# Designing a minibinder against a bacterial methylated-DNA--protein-cysteine methyltransferase

The target is a bacterial methylated-DNA--protein-cysteine methyltransferase.

Target sequence: MIFKTYLESPIGLLEITGDKNGIHSVYFENKFEKPHNLSLTCQGCPDPLLECRRQLREYFEGWRKTFNLPFILNGTDFQKKVWTQLSKIPYGSLISYSALASQLNEPMTVRAVAGAVAKNRINIILPCHRVVGAHGHLTGYGGELWRKKWLLGFENPHV

Starting binder: MKPLTKEEFEKAMREIVEIFLEAFREGRPIEEVLKEVMKKYPEISENDAFRAAHLAWLEKKRQ

In silico complex, binder last:
Amino acid sequence: MIFKTYLESPIGLLEITGDKNGIHSVYFENKFEKPHNLSLTCQGCPDPLLECRRQLREYFEGWRKTFNLPFILNGTDFQKKVWTQLSKIPYGSLISYSALASQLNEPMTVRAVAGAVAKNRINIILPCHRVVGAHGHLTGYGGELWRKKWLLGFENPHV
Amino acid sequence: MKPLTKEEFEKAMREIVEIFLEAFREGRPIEEVLKEVMKKYPEISENDAFRAAHLAWLEKKRQ
């Protein structure tokens, strides 16, 4: 059974999904309407979701810089390798898509790595916002670029 | 446009924090509020507006 819970953040409403075994997704609600019947906690909410919500709140409060949560990664073996590598990028750090690609043990194109990064469904915690284009360009984040800018400035005010 | 004095900057920041605080209470889309803030306060940087939004979010949690 898949559960949902929500966290209000400085940059929008986050939806958290998962089950007793771990977190399936964290992403921003892209609709402009406010969900009228949302609960801050789901009824019978599994511990992974409660803990995820707590850790994300701590992150936005400025306390938490690393996450300790069980994840359920649904994707190809290549995608999972990329997403696992994302998790190793330290708080406040940036790397390029080419640097990320070179950290993989397999011969991979930068375009293929960028595609996998774009398919990340566990935002913030798997920190795709810390991956930037050549010369530091903030590309590949689509219409969500303002959130990427926010997260980067929040994590490193010197950038 | 001339630079803001420290007092003018602090007043603008307090006003912007209140704008985001009300937006959070009303559940307004934050991207829309950010655009309005940037238009109303052209002398304030995007990063300062981000800081104001964060401060407003923290203030809302205390209530």

Every structure and outcome here is a computed prediction, and none comes from a laboratory measurement.

## Step 1: R51→L

Problem: Is R51→L favourable or unfavourable for binding, with the starting binder as the reference?

Solution: Strongly unfavourable, by prediction. Binder R51, in helix 3, only grazes target P157, yet with leucine the binder cannot be placed reliably. So light a contact does not explain the loss. The reference stays.

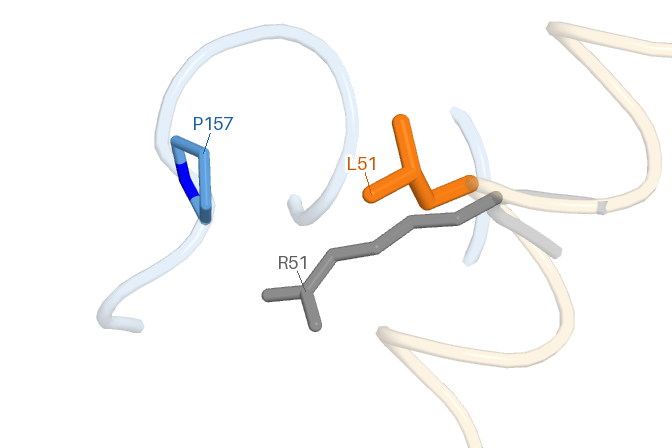
R51→L beside target P157, with the old side chain gray, the new one orange and the target blue. Here and below, any dashes link polar atoms that lie close in one sampled model; the text goes by what most predictions agree on, which may be fewer bonds.

## Step 2: H54→L

Problem: How would H54→L alter the interaction with the target?

Solution: It is expected to weaken it. From helix 3, binder H54 rests against target P10, W150 and F154 and hydrogen-bonds to the backbone of target F60. Leucine keeps the nonpolar contacts but cannot form the bond, which is the likely cost. The change is dropped.

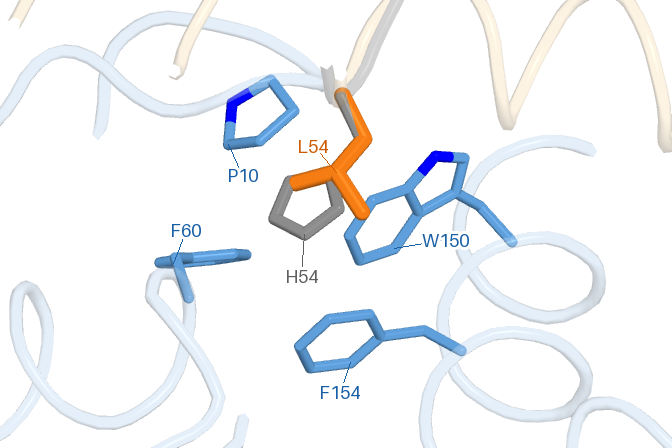
H54→L with target P10, F60, W150 and F154.

## Step 3: W57→F

Problem: What happens to binding when the binder carries W57→F?

Solution: Predicted binding deteriorates. Binder W57, in helix 3, covers target S9, P10, F60 and E61 and hydrogen-bonds to the backbone of target E8. Phenylalanine touches target E8, S9 and P10, but loses the bond and the reach to F60 and E61. The smaller ring seems unable to span this patch, and tryptophan stays.

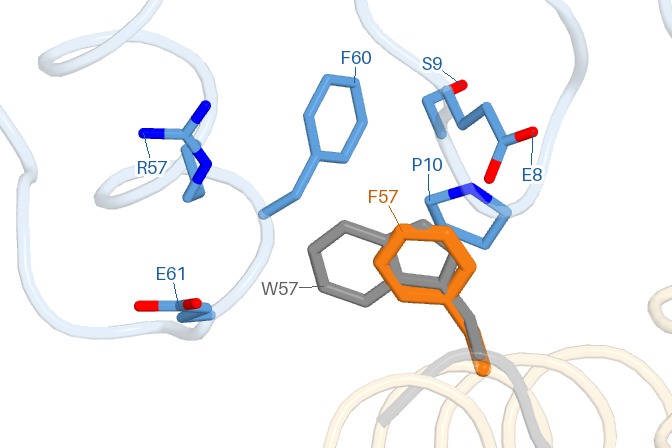
W57→F with target E8, S9, P10, R57, F60 and E61.

## Step 4: R25→Q + F50→Y

Problem: Does R25→Q + F50→Y help or hinder binding?

Solution: It hinders it greatly in the prediction, leaving no dependable binding position. Binder R25, in helix 1, has no lasting target contact, while binder F50, in helix 3, lies against target K149 and W150. An added hydroxyl may fit poorly there, but the two changes cannot be judged apart. Neither is kept.

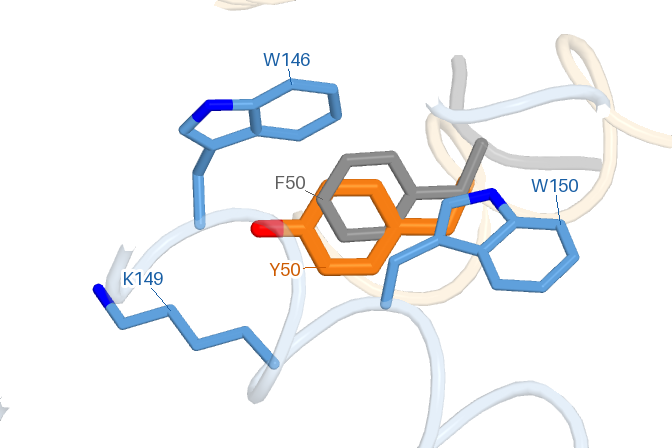
F50→Y with target W146, K149 and W150.

## Step 5: E31→Q

Problem: What would E31→Q do to the interaction?

Solution: It is predicted to weaken it sharply. Binder E31, in helix 2, leans on target W146 and hydrogen-bonds to it. Glutamine is similar in size but uncharged, and with it no convincing complex emerges. The carboxylate may be the better partner for the tryptophan's ring NH, though the size of the loss is hard to explain. E31 stays.

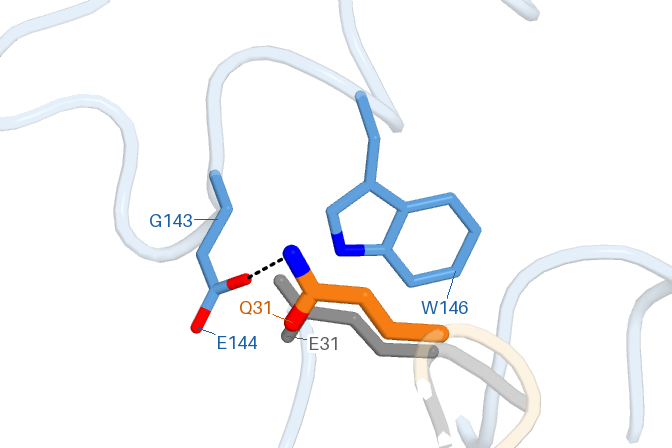
E31→Q with target G143, E144 and W146.

## Step 6: F24→Y + N47→Q

Problem: How does binding fare with F24→Y + N47→Q?

Solution: Predicted binding improves. In helix 1, binder Y24 keeps phenylalanine's contact with target P10 and adds a hydrogen bond to that residue's backbone. In helix 3, binder Q47 brushes target K149 and G153, where asparagine brushed V159. Binder P29 loses touch with target F32. The new bond is a plausible cause, though this step alone cannot establish it. The pair enters the reference.

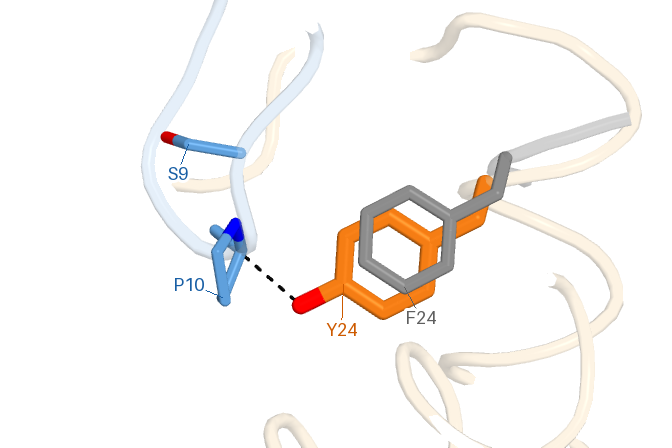
F24→Y with target S9 and P10.

## Step 7: E31→I + K60→E

Problem: Is E31→I + K60→E favourable or unfavourable for binding?

Solution: Unfavourable, as modelled. Binder I31 still touches target W146 but cannot hydrogen-bond to it. In helix 3, replacing binder K60 with glutamate removes a salt bridge to target E8. Either loss could be responsible. The complex persists without E31 here, so that residue is not indispensable in every setting. Both changes are dropped.

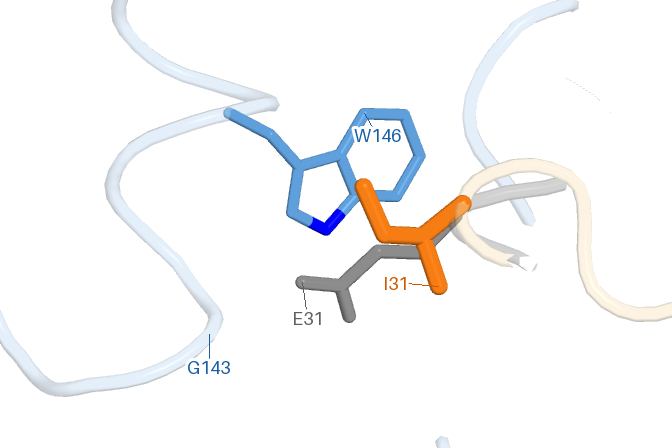
E31→I with target G143 and W146.

## Step 8: L58→D

Problem: How would L58→D affect the interaction?

Solution: The predicted strength would hardly change. Binder L58, in helix 3, touches target E61, whereas aspartate finds no regular partner and the binder shifts. Binder Y24 and H54 trade their hydrogen bonds to the target P10 and F60 backbones for bonds to target W150. Binder F50 gains target W146, and binder W57 loses target S9. Gains and losses appear to cancel, and the reference stays.

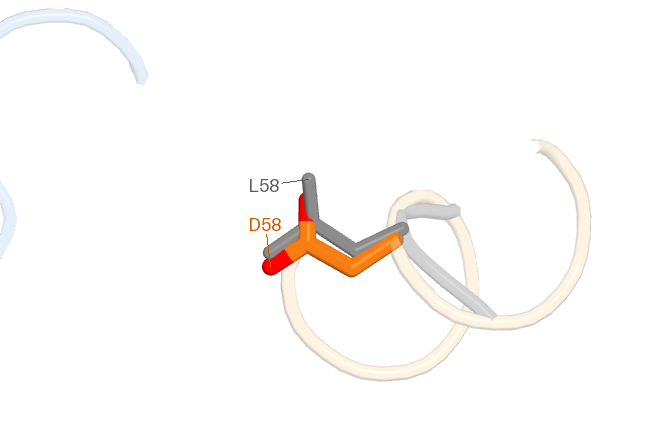
L58→D, with the old binder laid onto the new pose and no target residue near enough to draw.

## Step 9: P29→D

Problem: What happens to binding when the binder carries P29→D?

Solution: Binding is predicted to improve. Neither residue holds a contact with the target from this binder loop, so contacts do not account for the gain. Aspartate often caps the start of a helix and might steady helix 2, but that is conjecture. D29 joins the reference.

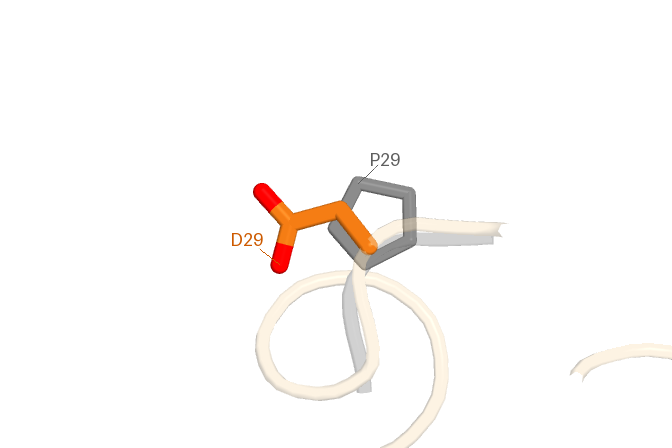
P29→D, with no target residue near enough to draw.

## Step 10: H54→M

Problem: Is H54→M good or bad for binding?

Solution: Bad, according to the prediction. Methionine lies against target P10, W150 and F154 but gives up the hydrogen bond to the target F60 backbone. Binder W57 also loses its bond to target E8 and its hold on F60 and E61, while binder L34 gains target W146. As with leucine, nonpolar bulk seems a poor substitute for a ring that can hydrogen-bond. H54 stays.

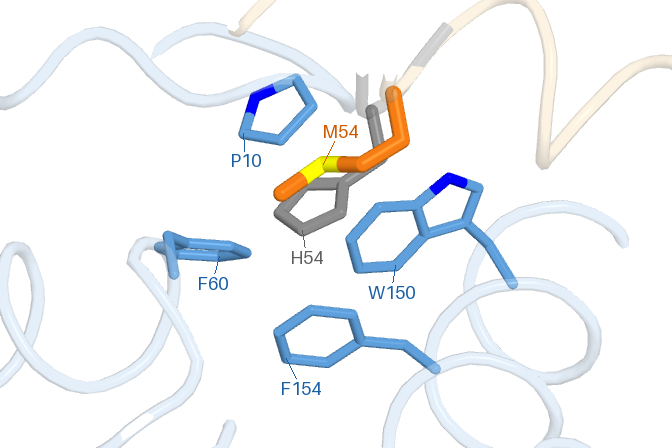
H54→M with target P10, F60, W150 and F154.

## Step 11: I30→L + W57→E

Problem: How would I30→L + W57→E alter the interaction?

Solution: It is expected to weaken it severely, and no trustworthy complex forms. Binder I30, in helix 2, sits against target W146 in the reference. Replacing binder W57 removes a broad ring and puts a negative charge near target E8 and E61. That looks the likelier culprit, but it is not tested alone. Both changes are discarded.

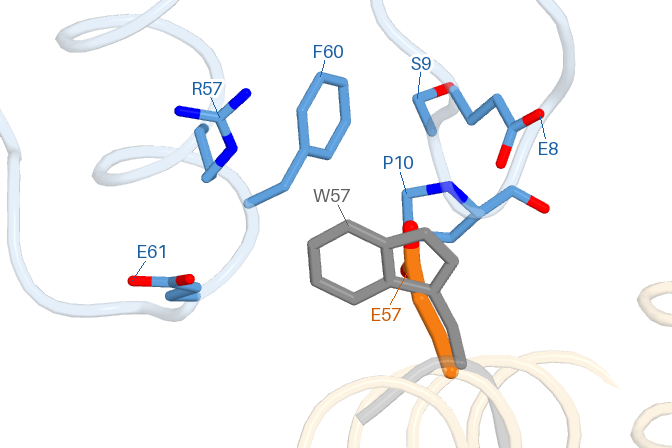
W57→E, laid onto the earlier design's pose, with target E8, S9, P10, R57, F60 and E61.

## Step 12: Y24→F

Problem: What becomes of binding with Y24→F?

Solution: Predicted binding deteriorates steeply. Binder F24 still meets target P10, but without the hydroxyl it cannot bond to the backbone. This reversal isolates one change from step 6 and suggests that the hydrogen bond matters a great deal. Y24 stays.

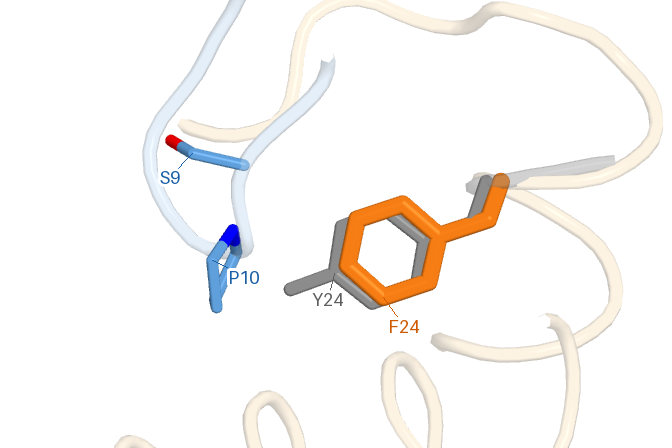
Y24→F with target S9 and P10.

## Step 13: A53→T + K61→I

Problem: Is A53→T + K61→I favourable or unfavourable for binding?

Solution: Favourable, as computed. Both sit in helix 3. Binder T53 hydrogen-bonds to target W150, which alanine does not engage. Binder I61 rests against target E61, whereas lysine lies against the likewise positive target R57. The new bond, relief from repulsion or both may help, even though binder W57 loses its bond to target E8. The pair enters the reference.

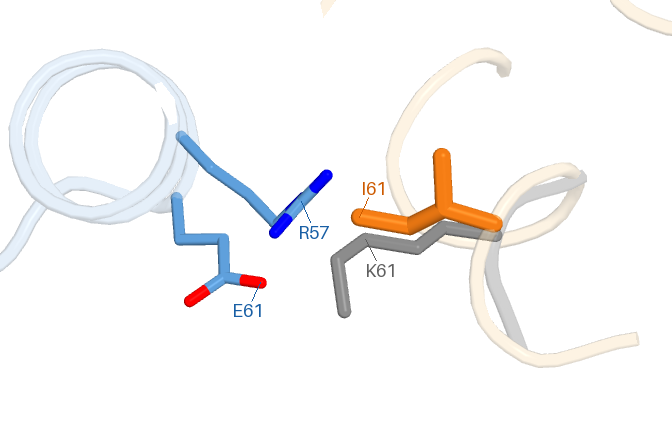
K61→I with target R57 and E61.

## Step 14: R28→E

Problem: What would R28→E do to the interaction?

Solution: It is predicted to leave it much the same. Neither side chain engages the target from this binder loop, which probably explains why reversing the charge matters so little. The reference stays.

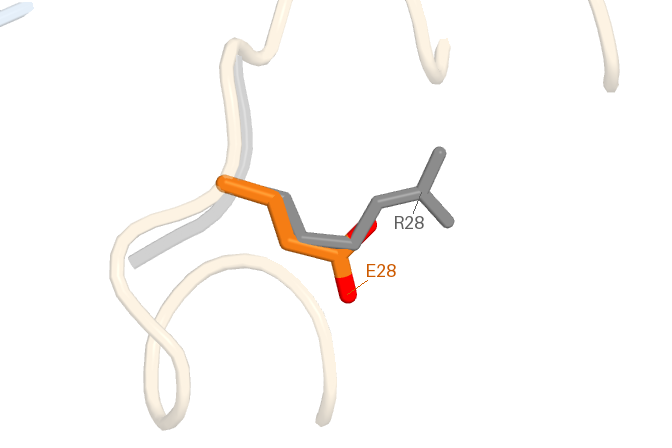
R28→E, with no target residue near enough to draw.

## Step 15: I30→N + I61→P

Problem: What happens to binding when the binder carries I30→N + I61→P?

Solution: Predicted binding deteriorates. Binder I30 only skims target P10 and W146. Asparagine bonds to the P10 backbone, while binder Y24 loses both its bond and its contact there. Binder P61 loses touch with target E61 and may disturb the end of helix 3. Binder W57 regains its bond to target E8 and binder L34 reaches target W146, but apparently this does not compensate. Neither change can be blamed alone, and both are dropped.

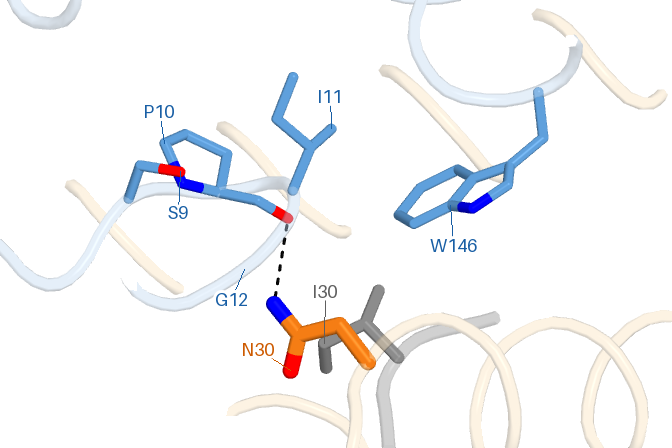
I30→N with target S9, P10, I11, G12 and W146.

## Step 16: E18→A

Problem: Does E18→A help or hinder binding?

Solution: Neither; it looks neutral in the prediction. This position in binder helix 1 has no persistent target contact with either residue. The reference stays.

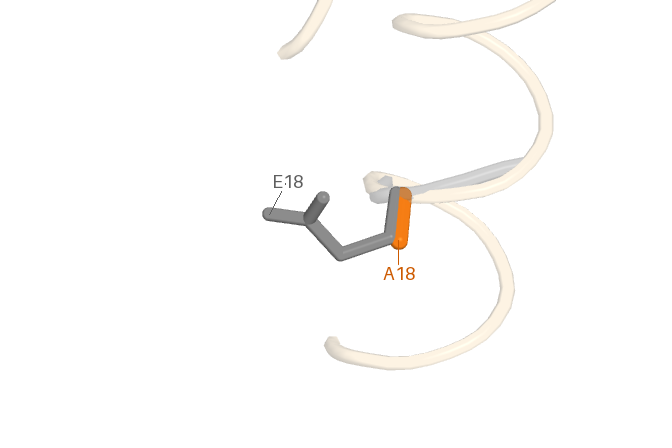
E18→A, with no target residue near enough to draw.

## The final design

The best design is the reference from step 13, carrying F24→Y + P29→D + N47→Q + A53→T + K61→I. It is predicted to bind far better than the starting binder, with a confidently modelled interface.

Final binder: MKPLTKEEFEKAMREIVEIFLEAYREGRDIEEVLKEVMKKYPEISEQDAFRATHLAWLEKIRQ

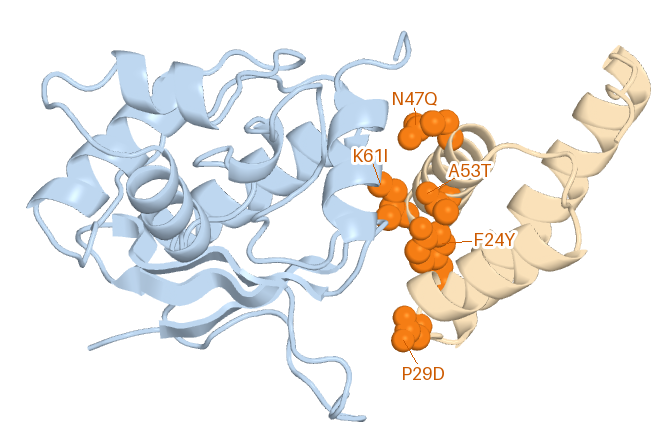
The final complex, with the target pale blue, the binder pale orange and side chains that differ from the start as orange spheres.

## What this target wants from a binder

The predictions favor side chains that both cover the target's nonpolar surface and hydrogen-bond to it. The clearest cases are binder Y24, bonded to the target P10 backbone, and binder H54, which lies against target W150 and F154 and bonds to the F60 backbone. Binder position 57 favors tryptophan's broad ring across target S9, P10, F60 and E61.

Binder E31 is the preferred partner for target W146, despite lying near the like-charged target E144. The best model also has binder F50 against target K149 and W150, binder T53 bonded to W150, and binder I61 against target E61. Salt bridges join binder E46 to target K149 and binder K60 to target E8. Apart from E31, these residues are not tested singly.

The predictions argue against purely nonpolar side chains at binder positions 24 and 54, a smaller residue at 57, and glutamine at 31. Binder positions 18, 28 and 58 tolerate the changes tried. Sparse contact does not make a position unimportant, however: arginine at binder position 51 and aspartate at 29 are both favored for reasons the contacts do not reveal.